# Refining a minibinder against an SCP2 domain-containing protein

The target is an SCP2 domain-containing protein from a Gammaproteobacteria bacterium, and the binder is a 72-residue minibinder. Every structure and every effect of a substitution described here is inferred from a structure prediction model's view of the interface, not measured.

Target sequence: MKTEQLAKRSLQLEDSFRYNLLPEEPVTFQFIFDSDDTFHLIANHEQFEFRPGIESPPTLTLWLDKHTTIWRLLEGTLDGMTAFMAGQYRADGNIVLSQLLLYLFQSPQALLAHEIKD

Starting binder sequence: MSLIEKLEDKVDKKVKKINKKKGKKGFLEFKNGIAISPGKKELDLDNPEVKEAVLSILRDMRKLIQKELKKQ

A model of the two together, with the target as the first chain:
């Protein structure tokens, strides 16, 4: 994704950002895709930004099939357990941060839907 | 205690329980938020026993996260 598209995504998710799940130190989530351009999320307990390219070294890396998968996971329109079982994403061994990522931007409505199924 | 610290503690205990049930103290390794299969740099998700164990861990983590988010 280009810088302008990523800036638009950052603005769309700003009001949903759950900064209190993150530490003061920056955390970088690297997203690598089968055929789409890589990008990363840099975030801490105050702010976040999606940036094109690679941050080296990232805090963790997620491998996904395509760009739409990560956006649907972050927005809560794709269930994380379903996506994992279907092989739509995998993470490096940082399983704590990879799961927290899935809740950083979920709306209250998406959280309630998942809770009911639990 | 932060949610990250609560999750790390929960997963540490779950991994120990899983390893004991498998009769292998080194079935999964977990340290500082990172889980791997012994002798590898990553989880061996092609192994169905490992995948099942990871799914069990992910379910426990989901439960804890959802519980903590309700407190708001």
């Amino acid at each position: 994704m280009k810088t302008e598209q990523l800036a638009k995504r950052s603005l769309q998710l700003e009001d949903s950002f759950r900064y209190n799940l993150l530490p003061e130190e920056p955390v970088t989530f690297q997203f690598i895709f089968d055929s789409d351009d890589t990008f990363h999320l840099i975030a801490n307990h105050e702010q976040f930004e999606f940036r094109p390219g690679i941050e080296s070294p990232p805090t963790l890396t997620l491998w996904l099939d395509k760009h739409t998968t990560i956006w649907r996971l972050l927005e809560g329109t794709l269930d994380g357990m379903t996506a994992f079982m279907a092989g739509q994403y995998r993470a490096d061994g940082n399983i704590v941060l990879s799961q927290l990522l899935l809740y950083l931007f979920q709306s209250p409505q998406a959280l309630l839907a998942h809770e009911i199924k639990d | 205690m932060s949610l990250i610290e609560k999750l790390e503690d929960k997963v540490d205990k779950k991994v120990k329980k899983i390893n004991k049930k498998k009769g292998k103290k080194g079935f999964l390794e977990f340290k500082n938020g990172i889980a791997i299969s012994p002798g590898k740099k990553e989880l061996d998700l092609d192994n169905p026993e490992v995948k099942e164990a990871v799914l069990s861990i992910l379910r426990d983590m989901r439960k804890l996260i959802q519980k903590e988010l309700k407190k708001q």

## The site and the starting design

The target offers a largely oily surface. Helical residues M81, F84, M85, I95, V96, L100, Y103 and L111 supply most of it, with polar and charged groups such as D79, D92, E115 and D118 around it.

The starting binder covers this surface with two helices and a short pair of strands. In helix 1, L3, I4 and L7 rest against target L100. In the strand region, the backbones of G33 and A35 hydrogen-bond with those of target I95 and G93. In helix 2, V54, L55 and L58 cover target F84, M61 and I65 reach Q99, and L69 sits by Y103. R62 and K70 form salt bridges with target D79 and E115.

Each candidate below is compared with the best design so far, and its substitutions are kept only if it is predicted to do better.

## V11I, I34F and A35I

This candidate enlarges one side chain in helix 1 and changes two in strand 2. The V11I/I34F/A35I variant is predicted to engage the target as strongly as the best design so far, so it is not carried forward. I11 grazes target I95 and V96, where V11 grazed I95 alone. F34 stays against G93 and N94, as I34 did, and I35 keeps both the backbone hydrogen bond with G93 and the contact with I95. A likely reason for the tie is that every substitution swaps one hydrophobic side chain for another.

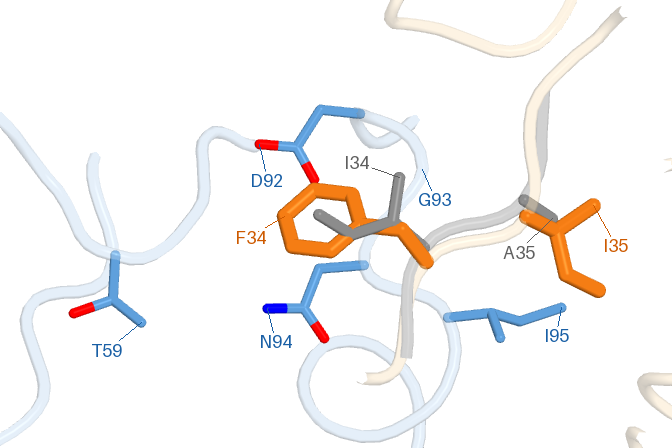
I34F and A35I near target G93, N94 and I95, with the old side chains in gray, the new ones in orange and the target's residues in blue. These views use one predicted model apiece and draw its polar contacts as dashes; a bond that most other predictions lack is treated as absent in the text.

## G33L and K70D

One substitution falls in the loop before strand 2, the other near the end of helix 2. The G33L/K70D variant should, by prediction, bind the target less tightly than the best design so far, and it is dropped. G33 gives up its backbone hydrogen bond with target I95, and L33 lies against that residue instead. K70 loses its salt bridge with target E115, and D70 finds no partner. The binder also shifts, and F30 loses I95 and V96. Placing an acid near acidic E115 probably doesn't help, but the two substitutions can't be separated.

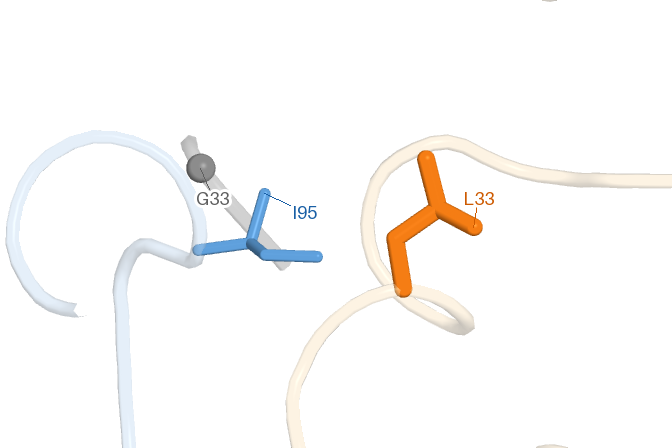
G33L beside target I95, with the old binder laid onto the new pose.

## L58I and Q72A

L58 sits mid-helix 2, and Q72 is the binder's final residue. Predicted binding strength for the L58I/Q72A variant seems level with the best design so far, which stays in place. I58 touches the same target residues as L58 did: M81, F84 and Q99. Q72 only grazed target R18 and N20, and A72 reaches neither. Leucine and isoleucine are equally oily and nearly the same size, which plausibly explains the tie.

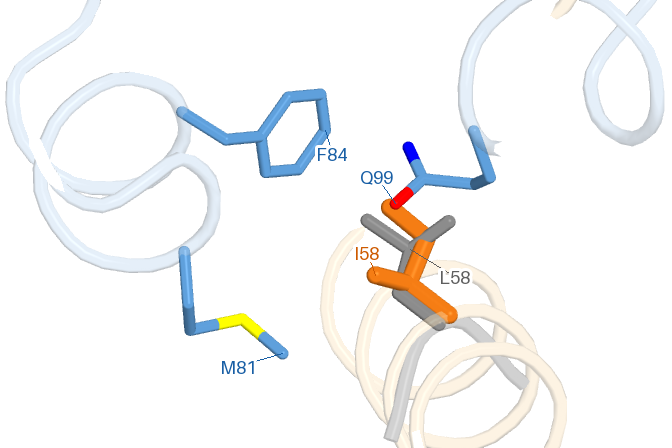
L58I against target M81, F84 and Q99.

## A35L and L55A

This candidate enlarges a strand 2 side chain and trims one in helix 2. Variant A35L/L55A, modelled against the target: a gain in affinity. It becomes the best design so far. L35 keeps the backbone hydrogen bond with target G93 and the contact with I95. L55 had been pressed against F84 and M85, while A55 only skims them and M81. Nearby, K51 gains a hydrogen bond to the backbone of M85, but F30 loses its firm contact with I95 and V96. Leucine's larger oily surface at 35 may help, though nothing here isolates it from L55A.

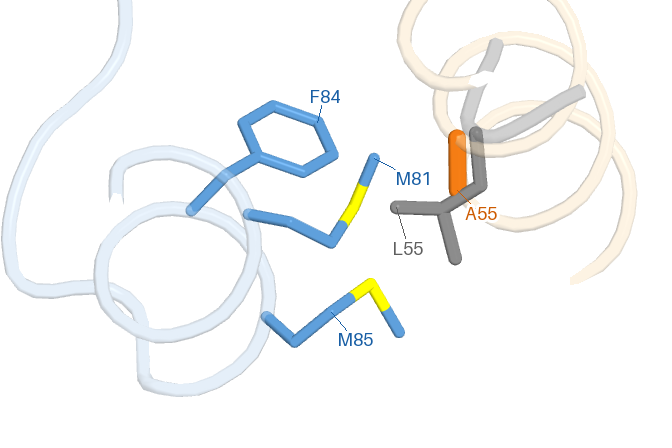
L55A near target M81, F84 and M85.

## L35S and L58S

Both substitutions replace a leucine with serine, one in strand 2 and one in helix 2. Honestly, the L35S/L58S mutant looks like a big step backward in the predictions, and it is not kept. S35 loses the backbone hydrogen bond with target G93 and the contact with I95. S58 no longer reaches F84 or I95 and merely grazes M81, Q99 and I116. The binder shifts, and K51 loses its contacts with F84 and M85. The probable reason is that serine is too small and polar to replace leucine on an oily surface.

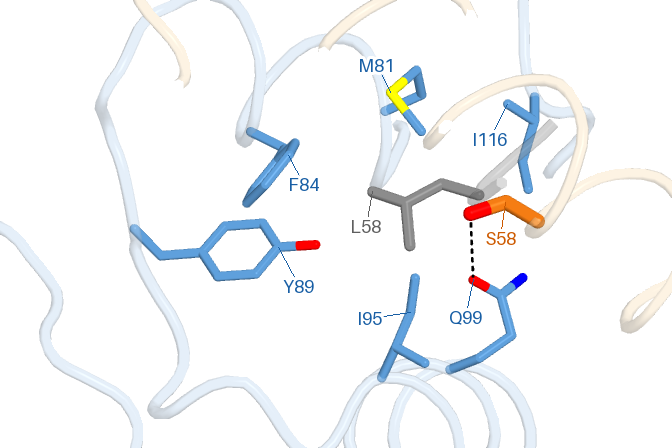
L58S near target M81, F84, I95 and Q99.

## I34N and M61W

Here strand 2 gains a polar side chain and helix 2 a large aromatic one. The I34N/M61W variant is predicted to engage the target far less strongly than the best design so far, and it is set aside. N34 still touches target G93 and adds a hydrogen bond to the backbone of N94. W61 loses I95, keeps V96 and Q99, and spreads to L100 and Y103. Around it, L3 leaves L100 and I65 leaves Q99. Tryptophan's bulk may disturb these neighbors, but the contacts alone don't account for so large a drop.

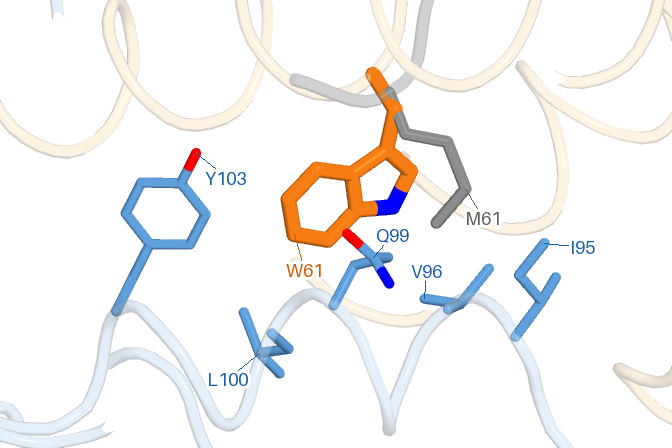
M61W among target I95, V96, Q99, L100 and Y103.

## L35R, L45M and L69R

Two leucines become arginines, in strand 2 and late in helix 2, while a loop leucine becomes methionine. The L35R/L45M/L69R variant should, by prediction, bind the target less tightly than the best design so far, and it goes no further. R35 loses the backbone hydrogen bond with target G93 and the contact with I95. M45 moves from F84 to M85. R69 gains hydrogen bonds to the backbone of Y103 and Q106, but sits close to target R18. Repulsion between those like charges may contribute, although the binder also shifts and no single substitution can be blamed.

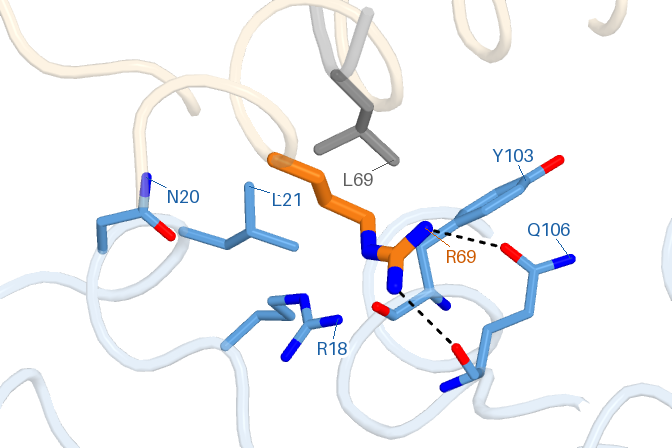
L69R near target R18, L21, Y103 and Q106.

## Q66R and K70Y

Both positions lie near the end of helix 2, beside the target's acidic residues. Predicted binding strength for the Q66R/K70Y variant seems level with the best design so far, which therefore stands. Q66 had only grazed target Y103 and H114, whereas R66 rests on E115 and forms a salt bridge with D118. Y70 hydrogen-bonds to E115, which K70 had only grazed. Meanwhile L35 loses its backbone hydrogen bond with G93, and K51 loses F84. The new polar contacts may simply be offset by these losses.

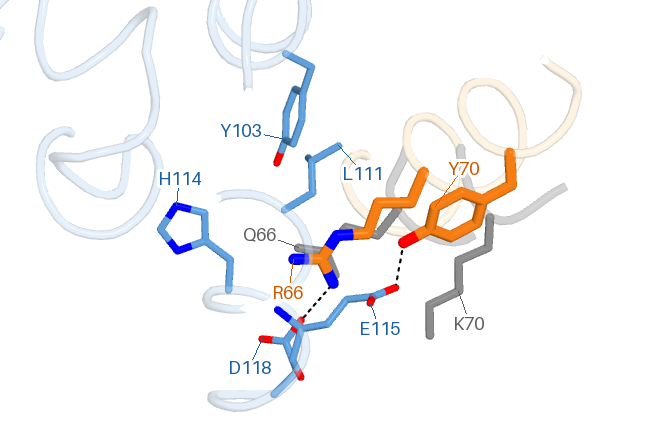
Q66R and K70Y near target Y103, H114, E115 and D118.

## F30V, G33T and Q66W

This candidate changes strand 1, the following loop and helix 2. Variant F30V/G33T/Q66W, modelled against the target: a loss in affinity. It is not carried forward. F30 had only skimmed target I95 and V96, and V30 reaches neither. T33 keeps the backbone hydrogen bond with I95, adds one to N94 and touches V96. W66 lies against Y103 and H114 and hydrogen-bonds to Y103. Two of the three positions gain contacts, so the contacts don't explain the loss.

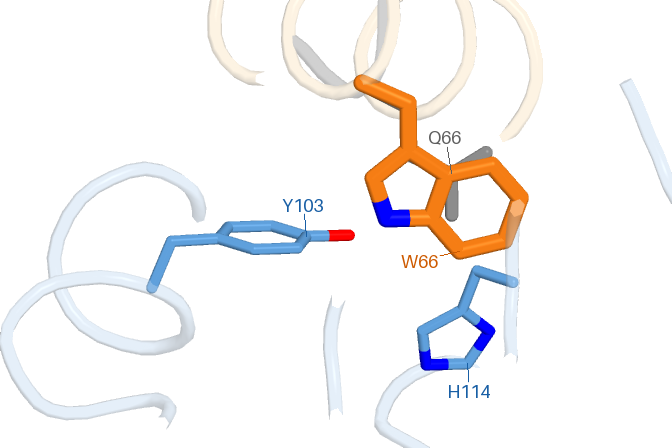
Q66W beside target Y103 and H114.

## I4E and Q66S

An oily residue in helix 1 becomes acidic, and a polar one in helix 2 gets smaller. Honestly, the I4E/Q66S mutant looks like a wash in the predictions, and the best design so far is unchanged. I4 touched target L22, P23 and L100, while E4 keeps only L100. S66 swaps a light brush with Y103 and H114 for one with L111. L69 gains contact with target L21. A charge facing leucines would normally be expected to cost something, and the contacts don't show why it doesn't here.

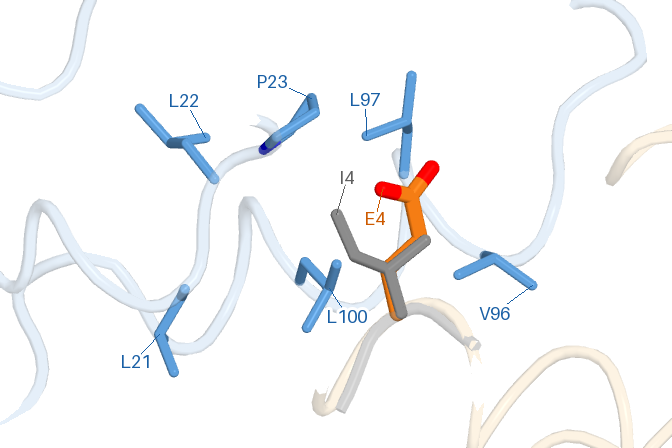
I4E near target L22, P23 and L100.

## I34K and A55L

Strand 2 gains a positive charge, and position 55 returns to its original leucine. The I34K/A55L variant is predicted to engage the target as strongly as the best design so far, so it doesn't replace it. K34 gives up target N94, keeps G93 and forms a salt bridge with D92. L55 again presses on M81, F84 and M85. In exchange, L35 loses its backbone hydrogen bond with G93, and K51 loses F84. The attraction between lysine and D92 may help balance the losses.

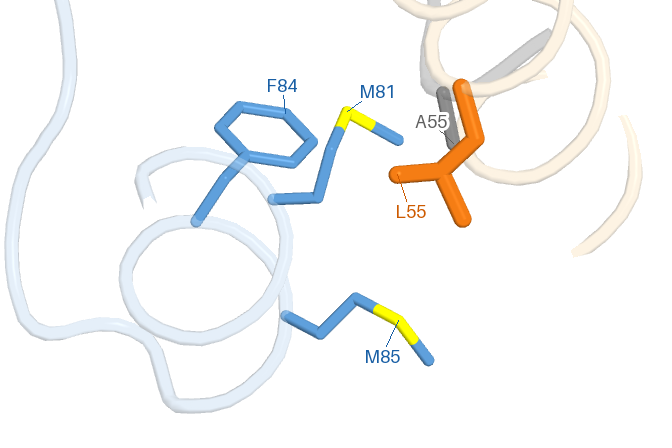
A55L against target M81, F84 and M85.

## L35S, I65V and K70N

Serine returns at position 35, joined by two substitutions in helix 2. The L35S/I65V/K70N variant should, by prediction, bind the target far less tightly than the best design so far, and it is rejected. S35 keeps the backbone hydrogen bond with target G93 but loses I95. V65 holds on to Y103 but loses Q99 and L100. N70 touches nothing, and K51 loses both F84 and its hydrogen bond to M85. Shrinking the oily side chains at 35 and 65 probably hurts, though their shares are unknown.

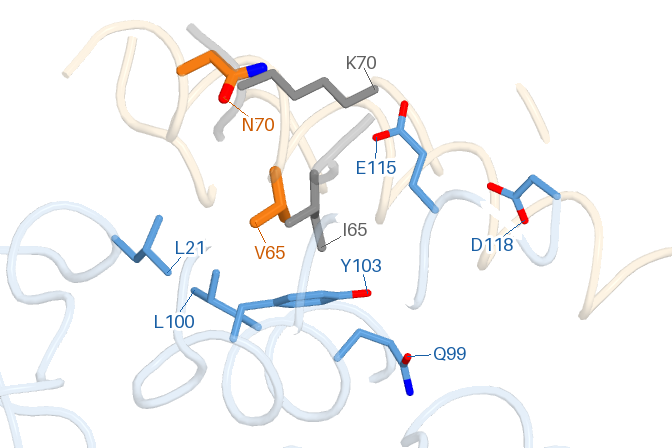
I65V and K70N near target Q99, L100, Y103 and E115.

## L3K, L7D and K70L

Two helix 1 leucines become charged, while a helix 2 lysine becomes oily. Predicted binding strength for the L3K/L7D/K70L variant seems lower than for the best design so far, which stays. K3 loses target L100 and finds nothing else. D7 keeps V96 but also loses L100. L70 settles against L111 and L112. Charged side chains suit oily L100 poorly, which is a plausible reason for the loss.

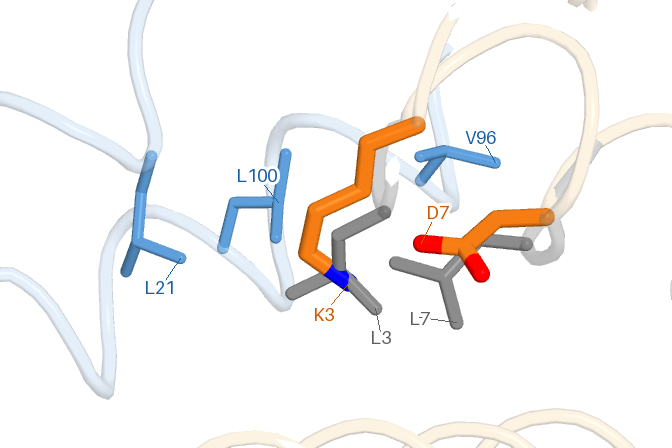
L3K and L7D near target L21, V96 and L100.

## L3M and L58M

Two leucines, one in each helix, become methionine. Variant L3M/L58M, modelled against the target: no change in affinity. It is not adopted. M3 moves from target L100 to L21. M58 keeps F84 and Q99, gains M81 and loses I95. Elsewhere, I4 moves from L100 to L97, and K51 loses F84. Methionine is also oily and similar in size to leucine, which may explain why contacts are traded at no net cost.

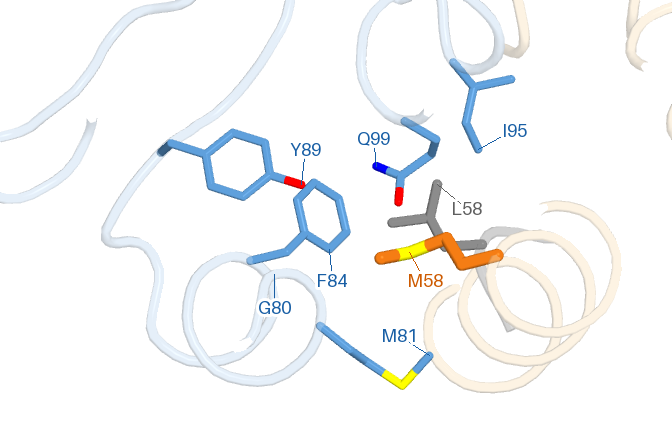
L58M near target M81, F84, I95 and Q99.

## K51V and R62F

Both substitutions remove a positive charge from helix 2. Honestly, the K51V/R62F mutant looks like a step backward in the predictions, and it is left behind. V51 touches target M85 but loses F84 and the hydrogen bond to the backbone of M85. F62 moves to Y103, giving up the salt bridge that R62 made with D79. Uncharged side chains can't replace that salt bridge, a likely part of the cost.

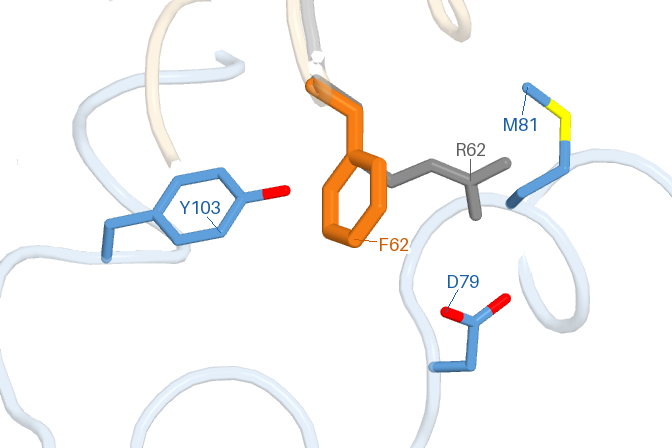
R62F near target D79, M81 and Y103.

## E8K, K51R and K70A

This candidate changes one helix 1 residue and two in helix 2. The E8K/K51R/K70A variant is predicted to engage the target as strongly as the best design so far, which remains the reference. K8 grazes target V96 just as E8 did. R51 keeps F84 but loses the hydrogen bond to the backbone of M85. A70 no longer reaches E115, which K70 only grazed. Arginine keeps lysine's length and positive charge, which may be why position 51 accepts it.

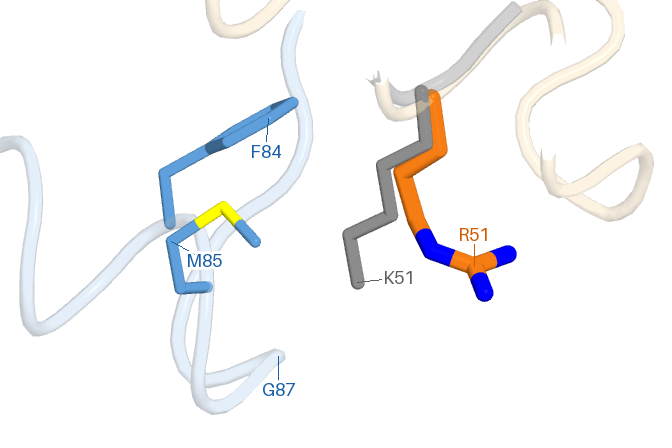
K51R near target F84 and M85.

## L3M, L58K and L64I

Methionine returns at position 3, alongside two substitutions in helix 2. The L3M/L58K/L64I variant should, by prediction, bind the target more tightly than the best design so far, and it takes that place. M3 again moves from target L100 to L21. K58 keeps F84, I95 and Q99, and adds a hydrogen bond to Y89, while its own backbone hydrogen-bonds to Q99. Position 64 touches nothing before or after. Lysine's long carbon chain and charged tip may suit this mixed spot. L3M with L58M was level, which hints at L58K, but L64I also differs.

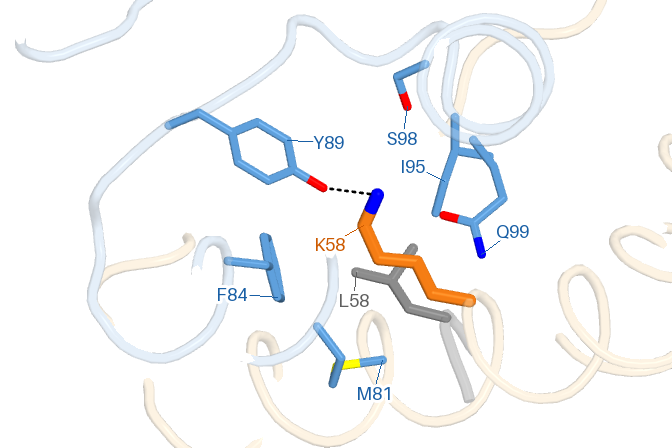
L58K near target F84, Y89, I95 and Q99.

## P38E and E68D

Neither position, one in a loop and one in helix 2, touches the target. Predicted binding strength for the P38E/E68D variant seems higher than for the best design so far, and both substitutions are kept. E38 and D68 make no contact either. Elsewhere, binder D46 forms a salt bridge with target R90, while L35 and K58 lose I95 and R62 loses Y103. The contacts don't show how two distant substitutions produce this gain.

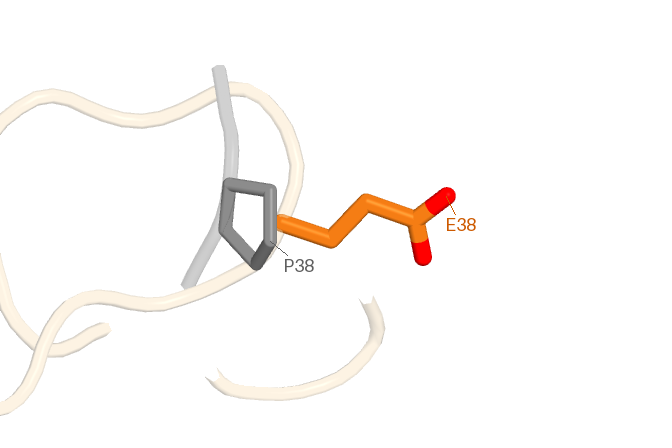
P38E in its loop, with no target residue close enough to be drawn.

## A55P and I57K

Both substitutions fall in helix 2, close to the target. Variant A55P/I57K, modelled against the target: a large loss in affinity. It is discarded. Before the change, A55 touches target M81 and I57 touches I95. Afterward, the model can't place the binder with confidence, so no new contacts can be read. Proline disrupts helices and is a likely culprit, but a charge facing I95 could also contribute.

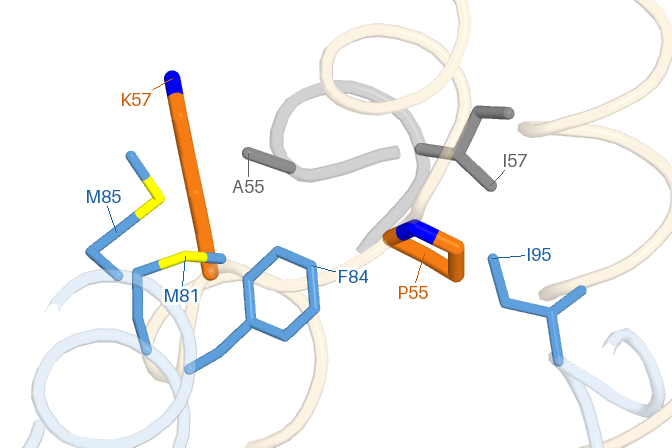
A55P and I57K near target M81, F84, M85 and I95, with the variant laid onto the earlier design's pose.

## The overall best design

The overall best is the design that already carried P38E and E68D. It differs from the start by L3M, A35L, L55A, P38E, L58K, L64I and E68D, and is predicted to bind far more tightly.

Final binder sequence: MSMIEKLEDKVDKKVKKINKKKGKKGFLEFKNGILISEGKKELDLDNPEVKEAVASIKRDMRKIIQKDLKKQ

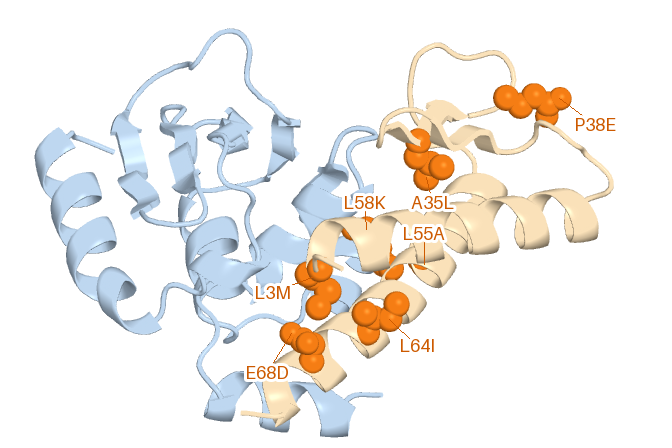
The whole final complex, with the target in pale blue, the binder in pale orange and the side chains that differ from the start as orange spheres.

## What this target wants from a binder

The predictions favor an oily core. Position 35 is the clearest case: isoleucine is level and leucine is part of a gain, while serine and arginine appear only in losing candidates. Positions 7, 61 and 65 also belong to this core, and their tested replacements (aspartate, tryptophan and valine) all come with losses, though never alone. Position 3 accepts methionine, while lysine there accompanies a loss.

Position 58 favors length. Isoleucine and methionine hold level, lysine is part of a gain, and serine is part of a large loss. Position 51 seems to want a long, positively charged side chain, since arginine is level and valine accompanies a loss. R62 can pair with target D79 or D118, so its charge looks worth keeping.

Other positions are more forgiving. Position 34 tolerates phenylalanine or lysine, and position 55 takes alanine or leucine. Position 66 accepts arginine or serine, and position 70 accepts tyrosine or alanine, at least in the combinations tried.

The predictions advise against small polar side chains in the oily core, a positive charge at 69 near target R18, and proline within helix 2. They also favor keeping glycine at 33, though both replacements were tested alongside other substitutions. Finally, the gain with P38E and E68D suggests that positions away from the interface deserve testing too, even when the contacts can't say why.